Interviewer: The target is gluconate 5-dehydrogenase from Pseudomonadota, possibly just one domain of it.
Target sequence: MIDTNLTSAFLVSRTAAKRMIARRSGGKIVNIGSLTSQAARPTVAPYTAAKGGIKMLTCSMAAEWAQFNIQSNAIGPGYILTDMNTALIEDKQFDNWVKDSNPSQRWGRPEELIGTAVFLSSKASDYINGQIIYVDGGWLAVL
Starting binder, 90 residues: SSSSEDEEIDKNIKKYILEQLELMKSIIKYILKKNPNDKDAKKLLIKIKKIIKKIKKEKDVEIIIDTFLDFLSEFLSQLADWYDKYILNQ
Structures and outcomes here are all computed: a structure prediction model's interface score settles each verdict, and no assay is involved. Take the variant Y30H/L69F/L79E/A80G. In the starting binder, Y30 on helix 1 lies against the target's E111. On helix 3, L69 covers T15, A16 and R19, L79 sits on I114 and V118, and A80 just grazes V118. Does this set raise, lower or preserve binding?

Designer: It lowers predicted binding, by a large margin, so the parent sequence stays as it is. The model no longer places the binder with confidence, so there are no new contacts to read. A likely contributor is L79E, which puts a negative charge where leucine met the greasy I114 and V118, but four changes arrive together and none can be singled out.

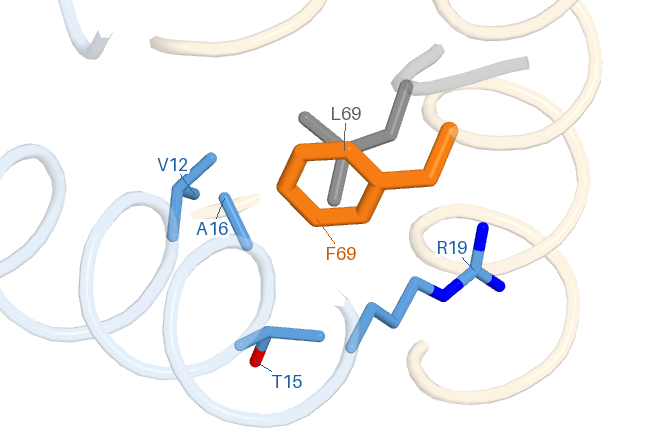
Close-up of L69F beside the target's V12, T15, A16 and R19, with the old side chain in gray, the new one in orange and the target in blue. Only one of the repeated predictions is pictured each time, with dashes for its possible hydrogen bonds; the description keeps to bonds found in a majority of the models.

Interviewer: Next, N12R/E22K/F68A/L69H. N12 touches the target's T4, and its backbone hydrogen-bonds to S8. E22 rests on M84, F68 on V12, and L69 on T15, A16 and R19. Is the result a stronger or weaker binder?

Designer: Much weaker, by prediction, and the parent sequence stands. R12 keeps both of N12's contacts, while K22 only grazes M84. A68 no longer reaches V12 steadily, and H69 holds A16 alone. The likely reason is lost greasy surface on helix 3, where alanine is too small to replace phenylalanine.

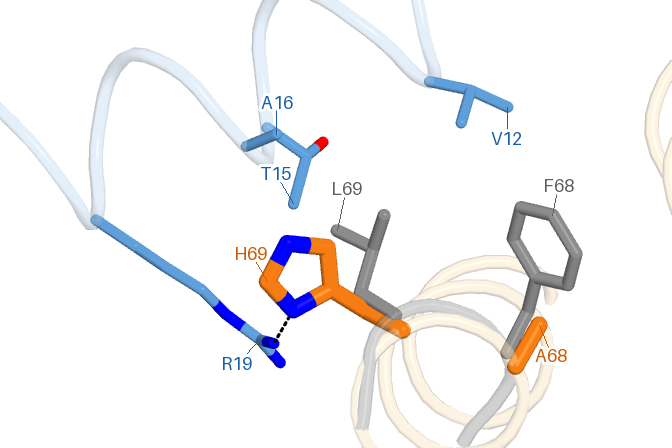
Close-up of L69H and F68A near the target's V12, T15, A16 and R19.

Interviewer: Now I17D/L69N/D70E. I17, on helix 1, packs against V12. L69 has its usual three neighbors, and D70 forms a salt bridge with the target's R19. Is this likely to compromise the binder's hold?

Designer: Yes, the hold is predicted to weaken, and the variant is dropped. D17 has little contact with V12, and N69 trades its packing for a side-chain hydrogen bond to V12's backbone. E70 loses R19 despite keeping the negative charge, and nearby D66 loses its own salt bridge to R19. E19 and N12 pick up new polar contacts, but these don't offset the rest. An acid facing a valine is probably part of the cost.

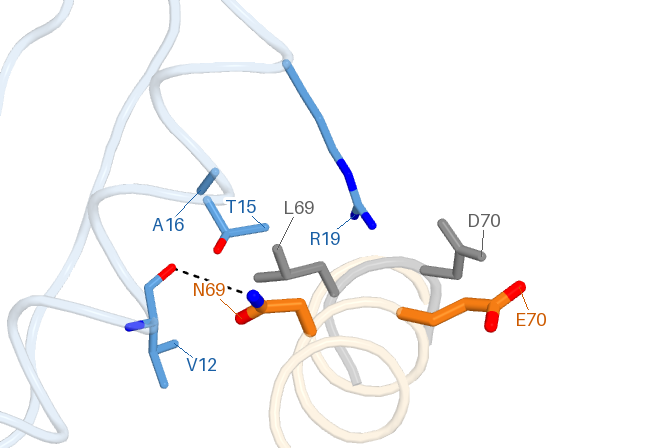
Close-up of L69N and D70E around the target's V12, T15, A16 and R19.

Interviewer: What about L23I/F68R? L23, midway along helix 1, nestles among the target's I32, L35 and L113, and F68 covers V12. Does binding stay unchanged?

Designer: No, it is predicted to go down, so the parent sequence is kept. I23 makes only glancing contact with I32, L35 and M84, and R68 hardly meets V12. A charged arginine is probably a poor partner for that valine, though the two changes can't be separated.

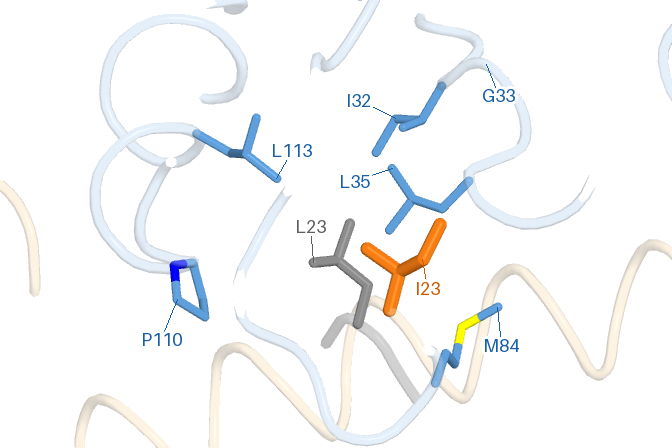
Close-up of L23I among the target's I32, G33, L35, M84, P110 and L113.

Interviewer: Then I9R/L23M/S26Q/L69F. I9 only brushes L11, L23 fills the I32, L35 and L113 pocket, S26 sits against P110, and L69 covers T15, A16 and R19. After these changes, how well does the binder bind?

Designer: Probably less well than before, and nothing is carried forward. Yet the contacts look respectable. R9 lies on L11, M23 keeps L35 and L113 and adds P110 but gives up I32, Q26 moves from P110 to D83, and F69 even adds V12. The contacts don't explain the drop.

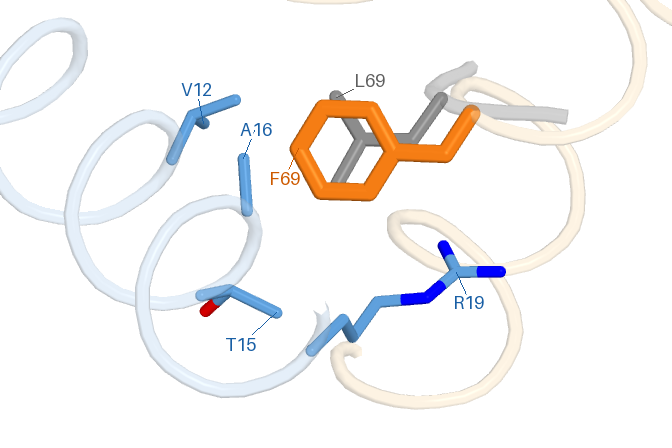
Close-up of L69F against the target's V12, T15, A16 and R19.

Interviewer: Consider S26D/K42R/Y83H. S26 touches P110. K42 is on helix 2, away from the target. Y83, late in helix 3, packs on I114, G115 and V118. Is binding raised, lowered or preserved?

Designer: It is predicted to rise clearly, so all three changes join the parent sequence. D26 keeps P110 and adds a side-chain hydrogen bond to the backbone of D83, which may outweigh having D83's like charge close by. H83 keeps all of tyrosine's contacts, and R42 still touches nothing. The gain belongs to the set, since no variant isolates a single change.

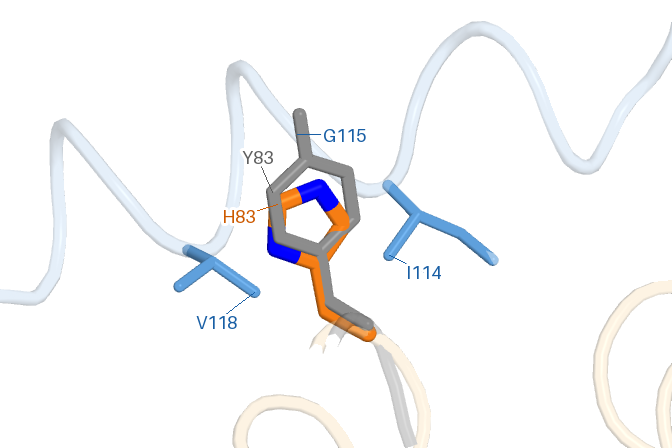
Close-up of Y83H beside the target's I114, G115 and V118.

Interviewer: On that new parent, I13Y/Y30K. I13 packs on S8 and L11 while its backbone hydrogen-bonds to S8, and Y30 lies on E111. Stronger or weaker?

Designer: Far weaker, by prediction, so the parent sequence is unchanged. Y13 still packs on S8 and L11 but loses the backbone hydrogen bond, perhaps because tyrosine is too bulky here. K30 touches both P110 and E111, so an opposite charge near E111 is not enough to rescue the pair. H83 also loses G115.

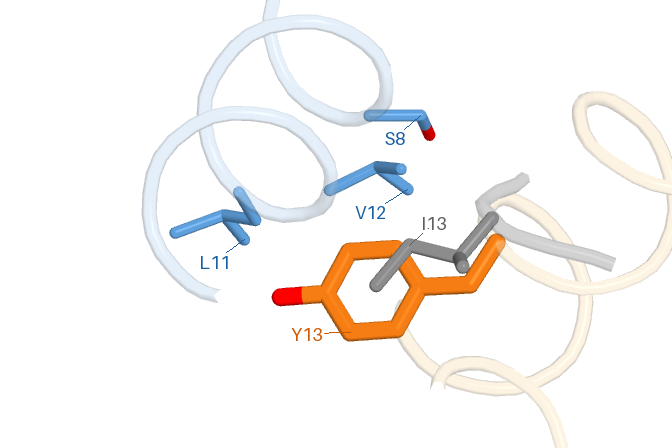
Close-up of I13Y near the target's S8, L11 and V12.

Interviewer: Here is a subtle set on helix 3: I65L/F68L/D70N/L79I. I65 packs on T15, F68 on V12, and L79 on I114 and V118, while D70 pairs with R19. Would these compromise the hold?

Designer: Very likely, as the predicted loss is large, and the set is rejected. L65 keeps T15 and adds V12, and I79 keeps both its partners. L68, however, scarcely meets V12, and N70 has only a hydrogen bond to R19 in place of the salt bridge. Losing the charge at 70 and the aromatic ring at 68 are the likelier problems, though the four are not tested apart.

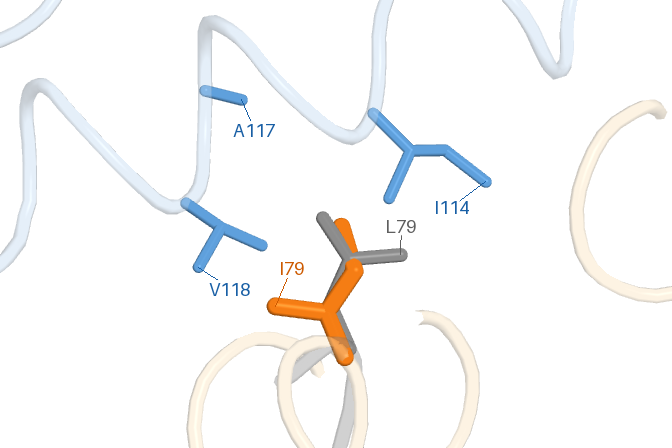
Close-up of L79I beside the target's I114, A117 and V118.

Interviewer: Now four on helix 1: Y16E/L23Q/D26Y/Y30E. Y16 covers S8, A9 and V12, and L23 fills its pocket of I32, L35 and L113. D26 bonds to D83's backbone and touches P110, and Y30 rests on E111. Is binding unchanged?

Designer: No, it is predicted to fall steeply, and the parent sequence stays. The model finds no trustworthy placement, so individual contacts can't be judged. Polar or charged side chains replace greasy and aromatic ones at three positions, and E30 would face E111 with the same charge, which probably hurts.

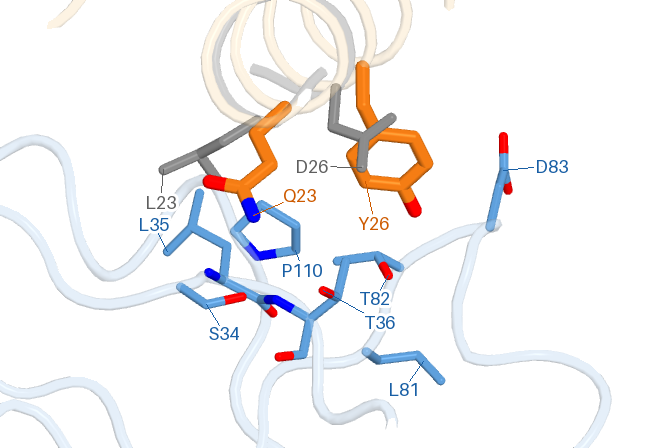
Close-up of L23Q and D26Y by the target's S34, L35, T36, L81, T82, D83 and P110.

Interviewer: Next, I13T/Y30F/K43R/L45Y. I13 has its S8 and L11 contacts, and Y30 its E111 contact. K43 and L45 are on helix 2, clear of the target. How well does the binder bind afterwards?

Designer: Probably better than before, by a plain margin, so all four changes are carried forward. T13 gives up L11 but keeps the backbone bond to S8 and adds a side-chain one. F30 stays on E111. Nearby, N12's side chain now bonds to N5 and to T4's backbone, though its own backbone releases S8. I9 reaches T7, and H83 loses V118. Threonine's hydroxyl may help by S8, but the credit is shared.

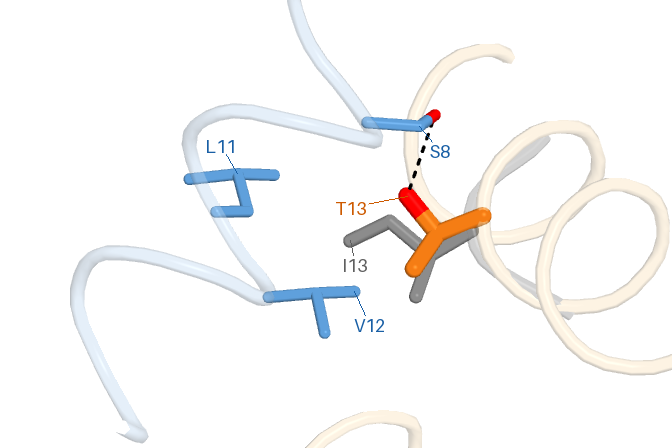
Close-up of I13T near the target's S8, L11 and V12.

Interviewer: From there, Q20E/F68L. Q20, on helix 1, just skims I32, and F68 packs on V12. Raised, lowered or preserved?

Designer: Lowered, with a large predicted drop, so neither change is kept. E20 loses touch with I32. L68 still packs on V12, so that contact alone doesn't account for the fall. N12's new side-chain bonds and I9's contact with T7 vanish as well, while I65 gains L11. Leucine is smaller than phenylalanine and has no ring, which may matter, but E20 could share the blame.

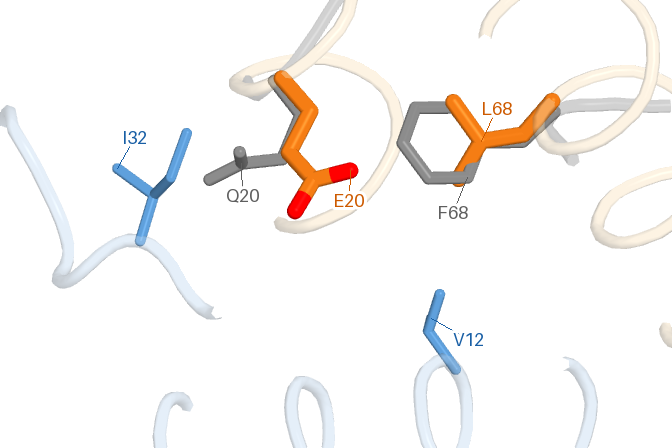
Close-up of F68L and Q20E near the target's V12 and I32.

Interviewer: E7L/L88I, then. Neither E7, early in helix 1, nor L88, near the end of helix 3, touches the target steadily. A stronger or weaker binder?

Designer: Neither; it is predicted to be comparable, and the parent sequence is retained. The new side chains don't reach the target either, which fits the flat result.

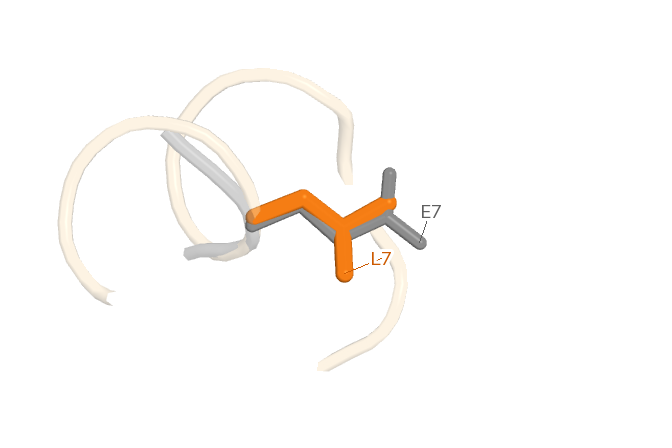
Close-up of E7L, with no target residue close enough to be drawn.

Interviewer: And E8Q/Q78V? E8 on helix 1 and Q78 on helix 3 also lack steady contacts. Does this threaten the hold?

Designer: Unlikely; the predicted hold stays about the same, and the parent sequence is not replaced. Q8 and V78 remain out of contact, though neighboring A80 now packs on V118. That small gain makes no visible difference.

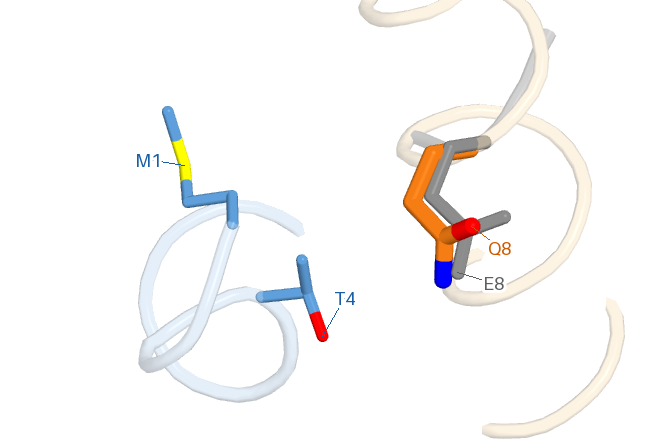
Close-up of E8Q with the target's M1 and T4.

Interviewer: Q78V again, this time as L72K/Q78V. L72 is on helix 3 and has no steady target contact. Does binding stay unchanged?

Designer: No, it is predicted to go up clearly, and both changes enter the parent sequence. K72's side chain hydrogen-bonds to the backbone of V30, while V78 still touches nothing. Since Q78V brought no gain alongside E8Q, L72K probably carries most of the improvement: a long, polar side chain can reach a partner that leucine cannot bond to.

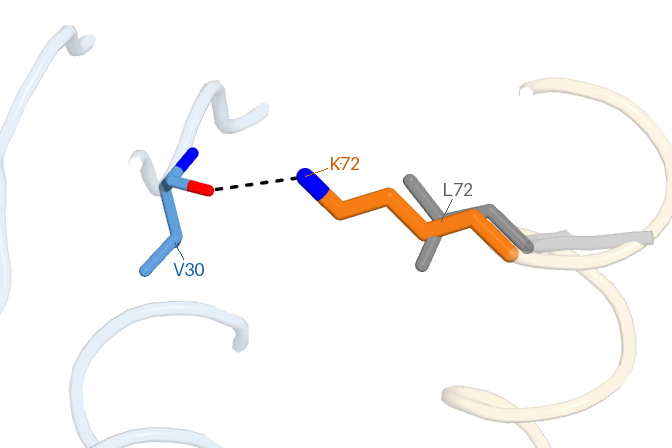
Close-up of L72K reaching the target's V30.

Interviewer: On this parent, E8M/L23S/I65S/D70Y. E8 grazes M1 and T4. L23 packs on I32, L35, P110 and L113, I65 on L11, V12 and T15, and D70 pairs with R19. How well does it bind?

Designer: Probably far less well, so the parent sequence holds. S23 keeps only L35, S65 barely meets V12 and T15, and Y70 lies on R19 without a salt bridge. M8 has no steady contact. Serine is likely too small and polar for the two greasy sites, although all four changes act together.

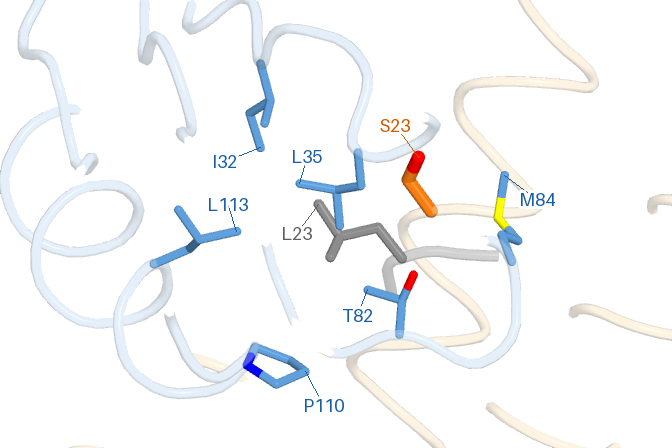
Close-up of L23S among the target's I32, L35, T82, M84, P110 and L113.

Interviewer: L69G/D70M/L76V is next. L69 covers T15, A16 and R19, D70 pairs with R19, and L76 skims S121. Raise, lower or preserve?

Designer: It lowers predicted binding, and the changes are discarded. G69 and M70 have no steady contact, and V76 merely skims S121 as before. D66 loses its backbone hydrogen bond to R19, and H83 releases I114 and G115. Glycine has no side chain to cover the site, and methionine has no charge for R19, so both probably contribute.

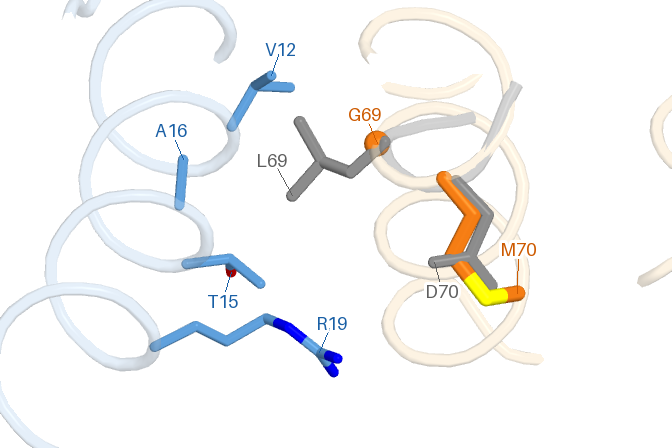
Close-up of L69G and D70M near the target's V12, T15, A16 and R19.

Interviewer: And T13V/Q20I/L76M? T13 bonds to S8 through both backbone and side chain, Q20's side chain bonds to I32's backbone, and L76 skims S121. Stronger or weaker?

Designer: Neither; it is predicted to be on a par, so the parent sequence stays. V13 keeps S8 through packing and its backbone, I20 loses I32, and M76 only grazes A117 and S121. N12's side-chain bonds to T4 and N5 disappear too. These polar contacts may therefore be replaceable, at least in this combination.

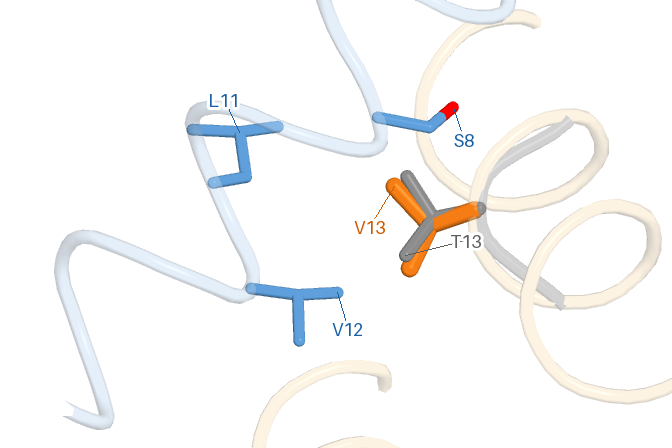
Close-up of T13V near the target's S8, L11 and V12.

Interviewer: Which sequence comes out on top?

Designer: The one that takes in L72K/Q78V, on top of S26D/K42R/Y83H and I13T/Y30F/K43R/L45Y. It is predicted to bind far better than the starting binder.
Best sequence: SSSSEDEEIDKNTKKYILEQLELMKDIIKFILKKNPNDKDARRLYIKIKKIIKKIKKEKDVEIIIDTFLDFKSEFLSVLADWHDKYILNQ

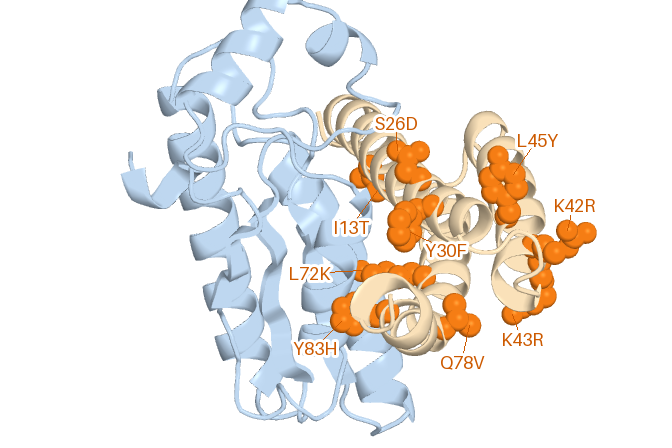
The whole final complex, target in pale blue and binder in pale orange, with the side chains that differ from the start shown as orange spheres.

Interviewer: So what does this target want from a binder?

Designer: The predictions favor two helices that bring greasy side chains to its greasy patches and well-placed charges to its edges. On helix 1, leucine at 23 suits the pocket around I32, L35, P110 and L113; isoleucine, methionine, glutamine and serine all appear in weaker variants. Y16 and I17 cover V12 and its neighbors, and an acid at either coincides with a loss. Position 13 accepts threonine or valine beside S8, while tyrosine appears only in a much weaker pair. At 30, an aromatic ring over E111 looks best, with phenylalanine in the final design; histidine, lysine and glutamate all sit in losing sets. Aspartate at 26 can bond to D83's backbone.

On helix 3, the predictions favor phenylalanine at 68 against V12 and leucine at 69 over T15, A16 and R19, since every replacement tried at either comes with a loss. I65 and L79 look best left greasy, though even their leucine and isoleucine swaps sit in a losing set. Aspartate at 70 suits R19 better than glutamate, asparagine, methionine or tyrosine, and lysine at 72 can reach V30's backbone. Most of these changes were tried in groups, so each lesson is a leaning, not a proof. The things to avoid are charges facing V12, I114 or V118, small or polar stand-ins in the L23 pocket, and anything that costs the aspartate its pairing with R19. Positions that never touch the target, such as 7 and 88, offer little to gain.